The starting design is a nanobody of 122 residues, modelled with all three of its CDR loops against the enzyme 6-phosphogluconolactonase. Every structure and outcome here comes from computation, and none has been measured.

Target sequence: MSQPTLKIVEKVLGSKDELAKELAQLIERAAAEAIKDRGLFTIGLSGGSLIKFVCNEVPSITTDWSSWRLLLCDERMVPLTSPDSTLAAYIDGLVSATPLTQQQFLAVDTDKTAAEAATLYEQKIRELCGDSSASLPVLDLLLLGVGPDGHTASLFPGHPLLGEKTAWVAAITDSPKPPPSRVTLTLPVINSARCCVLALSGAEKADMIKRLRRERDSPVCADHLPASMVRPYNGELVWLLDAAAAAV

Starting binder: QVQLVESGGGLVQAGGSLRLSCAASGLDLDEYNMGWFRQAPGKEREFVAAIFWRDKTHYADSVKGRFTISRDNSKNTQYLQMNSLKPEDTAVYYCAATDDDDFYDESDYAYWGQGTQVTVSS

Predicted structure:
């Protein structure tokens, strides 16, 4: 039985600003399609440069904001007052600039242990997705960055969580990047999404992208970078790069 | 090419103040998170402070309340105001830039300055 062919779209934009504008247009189209077909739009957000890209451009799109349900692909186990909080950054930059409300976010309960928070977050995602016959959720759009070590979400190179097959959400307490306690979507959930976007920008990412392209062209193996393991089973993978990052 | 250039270091008595500057070229401060690290003799380089998108800030516990990071995007320059200096603040101070929101470790930063010496005498 051959594996399904992964649909990969790579788009190279001239600058970080153009990348952010293309991302906002992709989000607008994905939201319109999801709302038309299913009545809701489910979007997973990540930290890093994606915060700036989303918060700078997404407020200008046309969409039915009340139909949005937002979650974080990963979150640090810190209070909202911490500069490490991803939710706080999106409250400040996205919620404040749109009709969105905090109640539309499936928030991680960061006042619990990481293990308790992961269990509760998985329950919130199950309630959102509502299909008791499915073993994995189908989220509409996930926005993912790539760290300098090749990690995505809080899935780090060589970490045992890369082998998770059934849990939707996992706690990690030994993150190689502070803070050490985080909650993350797992690869099965990420790869069950309708569309995953990987965003990479800046000349400092050029060598990383060469490696990710080589790994993308081969079957997944244990020593691959986590970002190259993002391969939606029944969906689309979009790589958004700026020209500096795409340079050979 | 990206270049970060620190200035403002020097010798100061304990309890005194210094202001470090980091002028950037080849990148826009609007697009990056900026940080300061320091390295004392015989020690590992350690995180001091960072300033993020929309001027959010974070400080190492050892400097909180005494140091203030800021930036002026019109001059493409960031600053570290160091007050109530102690002999243990003696170090080479480095300016750094990243577009990542992991910022505590030197491996998180893509661009670095050459460093400026700060010496605090007792």
């Amino acid at each position: 039985m051959s594996q399904p062919t992964l649909k990969i779209v790579e788009k190279v934009l001239g600058s970080k600003d153009e990348l952010a504008k293309e991302l906002a247009q992709l989000i607008e189209r994905a939201a319109a399609e999801a709302i038309k077909d299913r009545g809701l739009f489910t979007i997973g957000l990540s930290g890093g440069s994606l915060i700036k890209f989303v918060c700078n451009e997404v407020p200008s799109i046309t969409t039915d904001w009340s139909s949005w349900r937002l979650l974080l692909c990963d979150e640090r186990m810190v209070p909202l007052t911490s500069p490490d909080s991803t939710l706080a950054a999106y409250i400040d930059g996205l919620v404040s600039a749109t009709p969105l409300t905090q109640q539309q976010f499936l928030a991680v309960d960061t006042d619990k242990t990481a293990a308790e928070a992961a269990t509760l977050y998985e329950q919130k995602i199950r309630e959102l997705c509502g299909d008791s016959s499915a073993s994995l959720p189908v989220l509409d759009l996930l926005l993912l960055g790539v760290g300098p070590d090749g990690h995505t979400a809080s899935l780090f190179p060589g970490h045992p969580l890369l082998g998770e097959k059934t849990a939707w959400v996992a706690a990690i307490t030994d993150s190689p990047k502070p803070p050490p306690s985080r909650v993350t979507l797992t690869l099965p959930v990420i790869n069950s999404a309708r569309c995953c976007v990987l965003a990479l920008s800046g000349a400092e990412k050029a060598d990383m992208i060469k490696r990710l392209r080589r790994e993308r062209d081969s079957p997944v193996c244990a020593d691959h970078l986590p970002a190259s393991m993002v391969r939606p089973y029944n969906g689309e993978l979009v790589w958004l790069l700026d020209a500096a990052a795409a340079a050979v | 090419q990206v270049q970060l250039v620190e200035s403002g270091g020097g010798l100061v008595q304990a309890g005194g103040s210094l202001r470090l500057s980091c002028a950037a070229s080849g990148l826009d401060l609007d697009e990056y998170n900026m940080g300061w690290f320091r390295q004392a003799p015989g020690k590992e380089r350690e995180f001091v402070a960072a300033i993020f998108w929309r001027d959010k800030t974070h400080y190492a516990d050892s400097v909180k309340g005494r140091f203030t990071i800021s930036r002026d995007n019109s001059k493409n320059t960031q600053y570290l105001q160091m007050n109530s200096l102690k002999p243990e603040d003696t170090a080479v101070y480095y300016c750094a830039a990243t577009d990542d929101d992991d910022f505590y470790d030197e491996s998180d930063y893509a661009y670095w300055g050459q460093g400026t010496q700060v010496t605090v005498s007792s």

Residues are numbered sequentially along each chain, with no antibody numbering scheme. The binder's CDR1 lies against target Lys16 and Lys52. In CDR2, Trp53 rests on the target helix around Ile51, while Arg54 and Lys56 form salt bridges with target Asp92. The acidic CDR3 meets target Arg76, Lys177 and Arg182, and sets aromatic rings against target Asp84 and Glu204.

Each variant is built on the best design so far, called the parent, and compared with it.

Do R54S and D102L together hurt or help binding?

Prediction: They hurt. In CDR2, Arg54 held target Asp92 by a salt bridge and a backbone hydrogen bond, whereas serine finds no steady partner. In CDR3, Leu102 lies against target Arg76 and Asp84 but cannot reproduce aspartate's salt bridges to Arg76 and Arg182. Either loss of charge pairing could explain the drop.

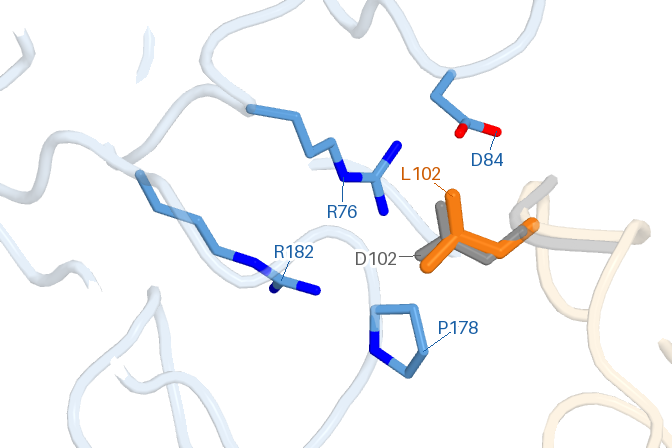
D102L near target Arg76, Asp84 and Arg182, with the old binder laid onto the new pose, the old side chain gray, the new one orange and target residues blue. Each close-up shows one of several predicted models, with close polar atoms joined by dashes; the text counts only contacts that most of the models share.

Were the binder to carry K56A and S107Y, how would it fare?

Prediction: Likely far worse than the parent. Ala56 only grazes target Pro83, giving up lysine's salt bridge to Asp92. In CDR3, Ser107 was hydrogen-bonded to target Lys177, and the bulkier tyrosine makes no lasting contact. Both polar links go with little in return, though their separate costs are unknown.

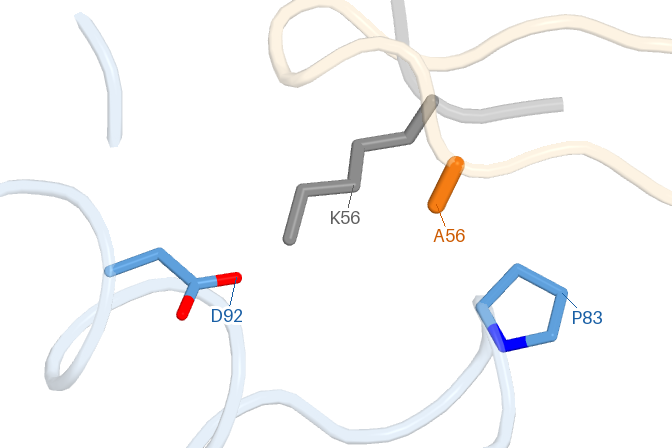
K56A beside target Pro83 and Asp92.

In what direction, if any, would Y104N move binding?

Prediction: Downward. Tyr104 in CDR3 packed against target Asp84 and Pro178 and hydrogen-bonded to Asp84. Asparagine can form hydrogen bonds too, but it is probably too short here and holds on to nothing. The binder's Asp102 also ends up near the like charge of target Asp84.

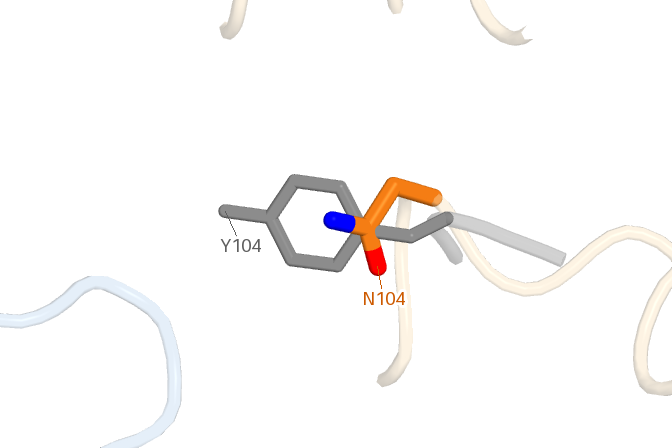
Y104N with the old binder laid onto the new pose and no target residue close enough to draw.

Could you tell me whether Y104G improves affinity?

Prediction: No, affinity drops. Glycine likewise loses the contacts with target Asp84 and Pro178, and the binder's Asp102 again approaches Asp84. The two replacements together suggest that the ring's reach and packing surface matter, perhaps partly by holding the loop in place.

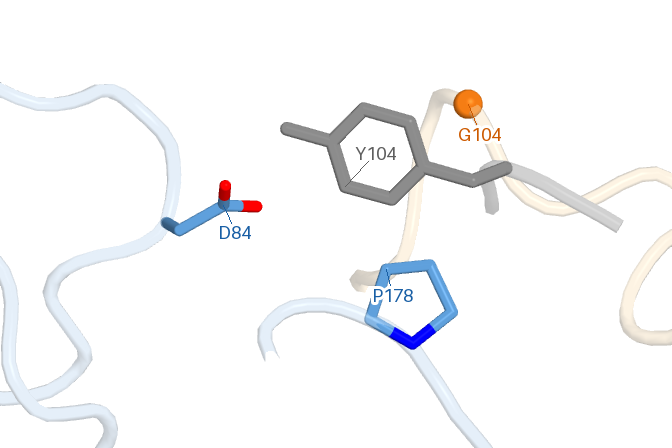
Y104G with target Asp84 and Pro178.

Do W53V and D101S give better affinity than the parent has?

Prediction: No, far poorer affinity. Trp53 covered target Ile51, Lys52, Cys55 and Gly93. Asp101 in CDR3 sat against target Gly47 and Gly48, hydrogen-bonded to the Gly48 backbone and paired with Arg76. The variant cannot be placed reliably, so its new contacts are unknown. Shrinking both side chains plausibly removes major anchors.

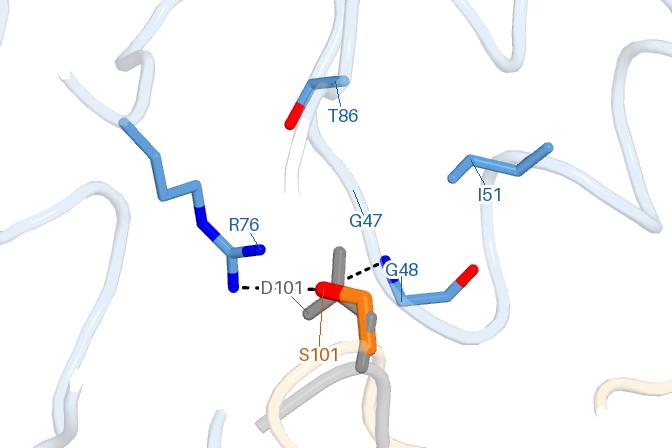
D101S with target Gly47, Gly48 and Arg76.

How would K56R and F103Y change the interaction?

Prediction: They would strengthen it. Arg56 trades lysine's salt bridge with target Asp92 for a hydrogen bond to the Pro83 backbone and packing on Ala89. In CDR3, the added hydroxyl lets Tyr103 hydrogen-bond to target Asp84, as the binder's Tyr104 lets go of that residue. Both may suit the acceptors on this target loop, and both are carried forward.

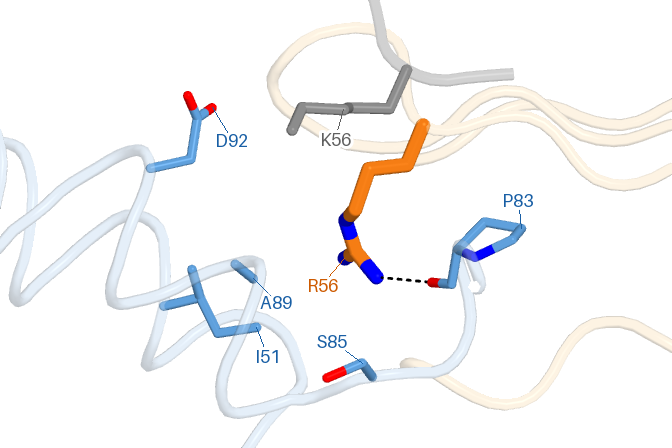
K56R among target Pro83, Ala89 and Asp92.

Do H58Y and Y103F help or hurt binding?

Prediction: They hurt. His58 in CDR2 touched target Pro83 and Asp84, while tyrosine keeps only Pro83. Back as phenylalanine, residue 103 still packs on Asp84, but the hydrogen bond passes to the binder's Tyr104 again. This fits a preference for Tyr103, although H58Y could be responsible instead.

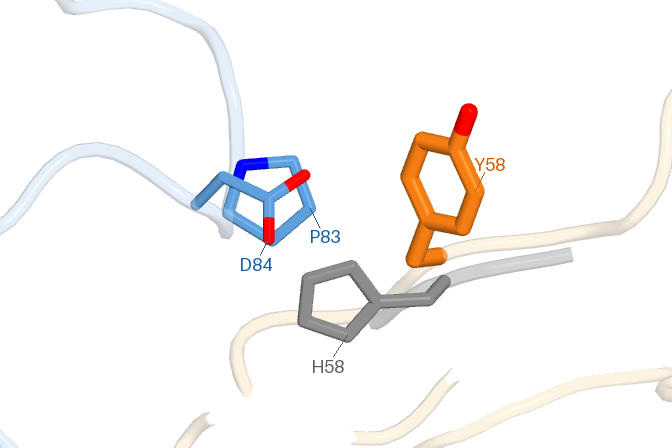
H58Y next to target Pro83 and Asp84.

How would a binder carrying N33Q, D100Y and Y111E fare?

Prediction: Likely far worse than the parent. Residue 33 in CDR1 brushes target Lys52 either way. In CDR3, Tyr100 extends aspartate's contact with target Pro148 to Gly147 and Lys205. But Tyr111 packed on and hydrogen-bonded to target Glu204, and glutamate makes no stable contact. Swapping that ring for a charge that Glu204 would repel is a likely culprit.

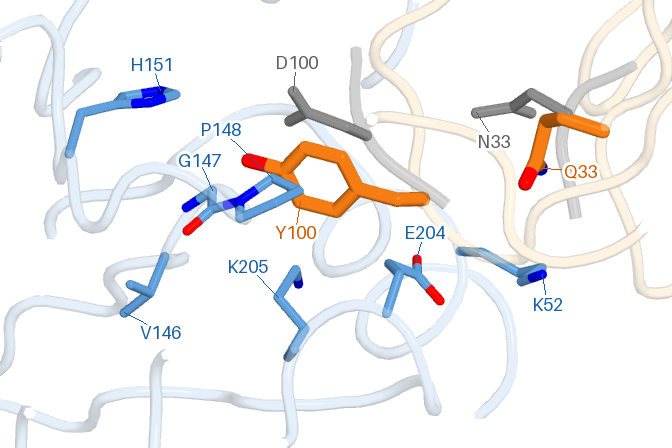
D100Y and N33Q with target Lys52, Gly147, Pro148 and Lys205.

Which way, if at all, would Y32D and D108L move binding?

Prediction: Sharply downward. Tyr32 in CDR1 spanned target Lys16 and Glu204, while aspartate pairs with Lys52 instead. In CDR3, Leu108 touches target Pro148 but forfeits the salt bridge to Lys177. The binder's Asp102 also loses target Arg182, and its Tyr111 loses the hydrogen bond to Glu204. The new contacts apparently cannot offset such wide disruption.

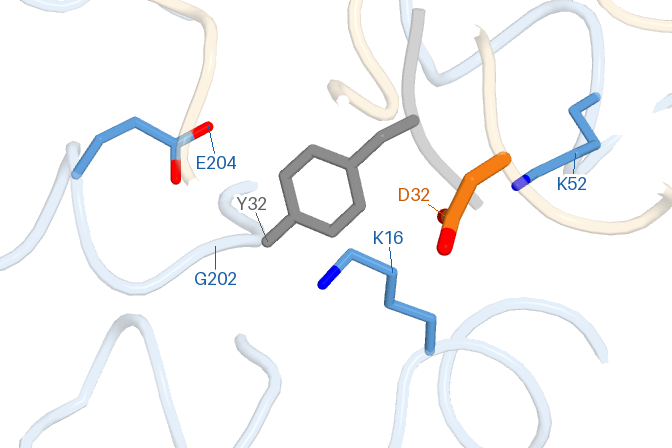
Y32D with target Lys16, Lys52 and Glu204.

Would you say that D105L improves affinity?

Prediction: Yes, affinity improves. Asp105 in CDR3 only skimmed target Pro176, and leucine lightly touches Pro176, Lys177 and Pro178. Such faint contacts do not fully explain the gain. Proline rings and a lysine's hydrocarbon stem may simply favor a nonpolar neighbor over an unpaired charge. Leu105 joins the parent.

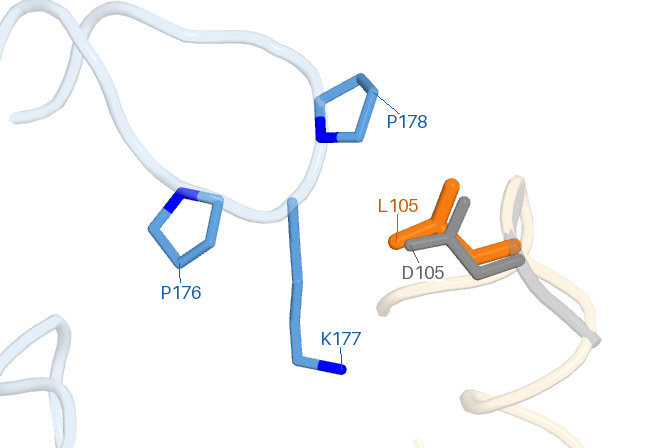
D105L alongside target Pro176, Lys177 and Pro178.

Do D99Y and D101Q give the binder better affinity than the parent?

Prediction: No, far poorer affinity. Asp99 in CDR3 had a backbone-to-backbone hydrogen bond with target Ser49 and a salt bridge with Lys205. Tyrosine loses both, packing on Lys16, Ser49 and Phe53, while the binder's Glu31 and Tyr32 lose hold of Lys16. Gln101 keeps the hydrogen bond to target Gly48 but loses the one to Arg76. This stretch may have little room for larger side chains.

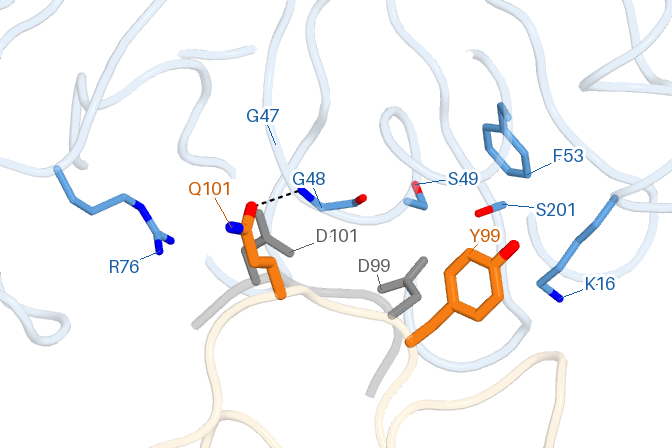
D101Q and D99Y among target Lys16, Gly48, Ser49, Phe53 and Arg76.

What would E31F, H58A and D100S do to the interaction?

Prediction: They would strengthen it. Glu31 in CDR1 sat near the like charge of target Asp17. Phenylalanine removes that repulsion and packs on Lys16, Asp17 and Phe53, though the backbone hydrogen bond to Lys52 goes. Ala58 keeps target Pro83 but not Asp84, and Ser100 leaves Pro148. Phe31 is the most plausible source of the gain, but it is not tested alone. All three are carried forward.

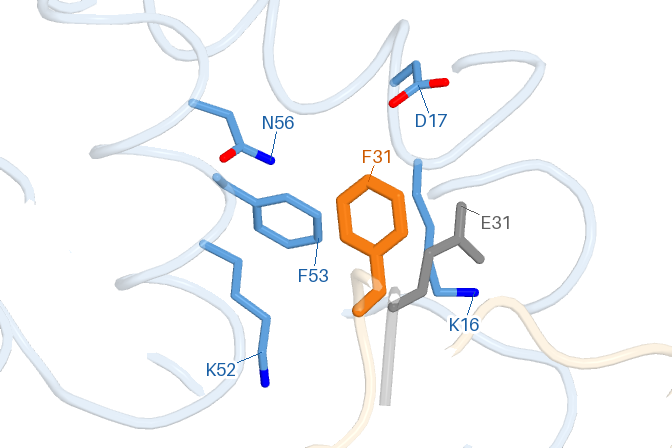
E31F against target Lys16, Asp17 and Phe53.

Is binding hurt or helped by Y32F and D99V?

Prediction: Hurt. Without its hydroxyl, residue 32 cannot hydrogen-bond to target Glu204, and it also slips off Lys16. Val99 removes a negative charge near Glu204, but gives up the backbone bond to Ser49 and the salt bridge to Lys205. Both new side chains make only glancing contact, suggesting that this patch needs polar partners.

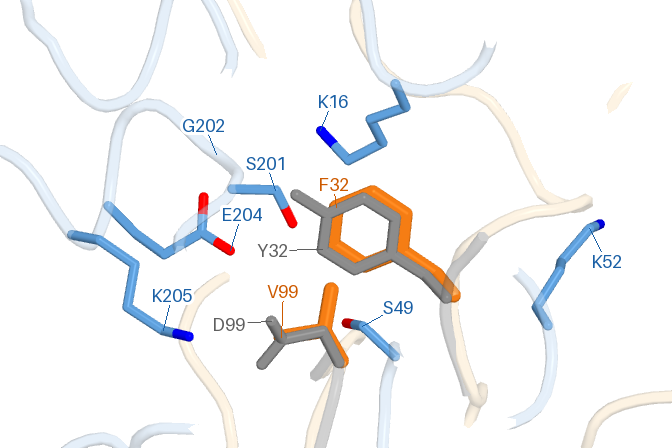
D99V and Y32F with target Lys16, Ser49, Glu204 and Lys205.

With T57R and D102L, how would the binder fare?

Prediction: Likely worse than the parent. Residue 57 in CDR2 scarcely reaches target Pro83 before or after. Leu102 stays on target Lys177 but loses the salt bridges to Arg76 and Arg182, even as the binder's Asp101 picks up one with Arg76. D102L has now accompanied a drop with two different partners, which points to a need for the charge.

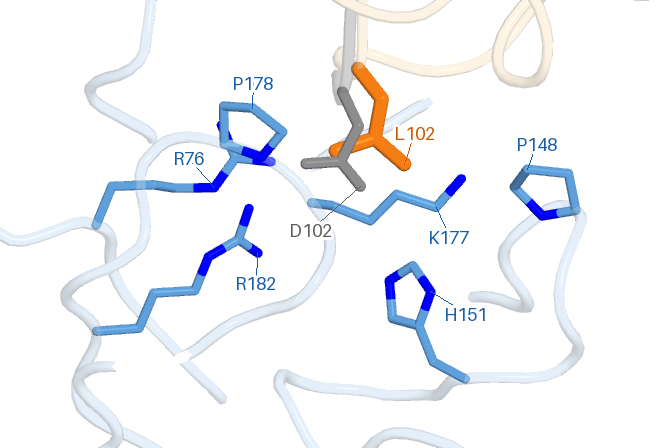
D102L near target Arg76, Lys177 and Arg182.

Where would F31Y, L105F and A110R take binding?

Prediction: Downward. Tyr31 keeps phenylalanine's packing, adding contact with target Lys52 and a hydrogen bond to Asp17. Arg110 in CDR3 stays on target Glu204 and gains a hydrogen bond to the Pro148 backbone. Phe105 keeps target Pro178 but loses Lys177, and the binder's Asp28 nears the like charge of Asp17. With gains as well as losses, the contacts leave the drop unexplained.

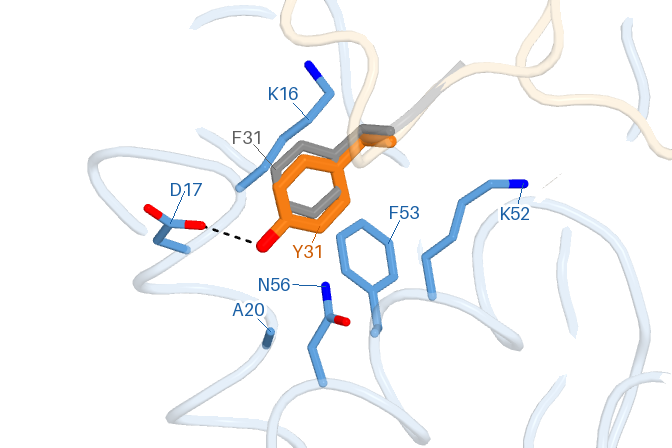
F31Y with target Lys16, Asp17, Lys52 and Phe53.

Can you tell me whether F31L and Y32T improve affinity?

Prediction: No, affinity drops. Leu31 makes a backbone hydrogen bond to target Lys52 but loses the packing on Lys16, Asp17 and Phe53. Thr32 merely brushes Lys52, leaving Lys16 and Glu204, and the binder's Asp99 switches from target Lys205 to Lys16. The smaller side chains seem unable to cover what the rings did.

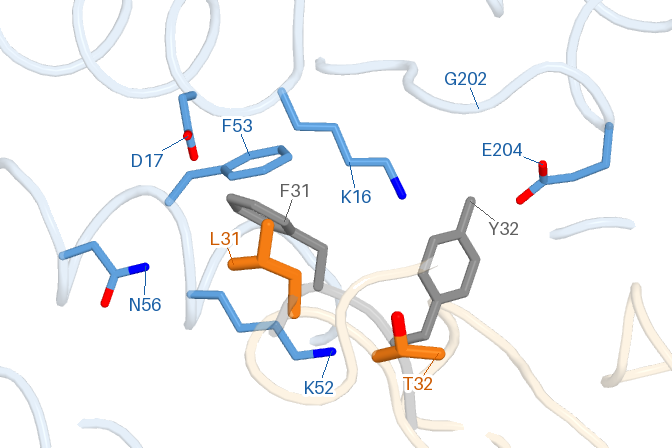
F31L and Y32T with target Lys16, Lys52, Phe53 and Glu204.

The best design overall carries E31F, K56R, H58A, D100S, F103Y and D105L. It is predicted to bind far better than the start, with a confidently modelled interface.

Final binder: QVQLVESGGGLVQAGGSLRLSCAASGLDLDFYNMGWFRQAPGKEREFVAAIFWRDRTAYADSVKGRFTISRDNSKNTQYLQMNSLKPEDTAVYYCAATDSDDYYLESDYAYWGQGTQVTVSS

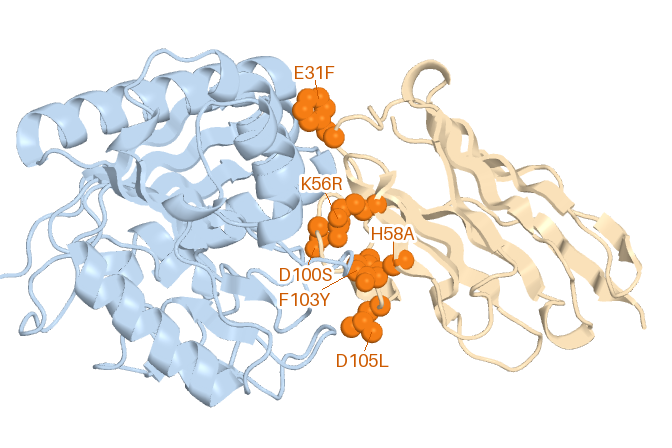
The whole final complex, with the target pale blue, the binder pale orange and side chains that differ from the start as orange spheres.

For this target, the predictions favor large aromatics in the binder's first two loops: Phe31 against target Lys16, Asp17 and Phe53, Tyr32 reaching Glu204, and Trp53 on the helix around Ile51. They favor arginines in CDR2, with Arg54 paired to target Asp92 and Arg56 now bonded to the Leu80 and Ser82 backbone. Small residues are tolerated at binder positions 58 and 100.

In CDR3, they favor aspartates at 99, 101, 102 and 108, facing target Lys205, Gly48, Arg76, Arg182 and Lys177. Tyrosines suit 103, 104 and 111, against target Asp84, Pro178 and Glu204 respectively, and leucine suits 105, where it ends up packed on Lys177 and Pro178. Only positions 104 and 105 were tested alone, so the other preferences are inferred from combined substitutions and contacts.

The predictions argue against shrinking the interface aromatics, trading salt-bridged aspartates for hydrophobic bulk, or putting an acid in place of a ring beside target Glu204. Nonpolar side chains look most useful where they replace a charge that has no partner.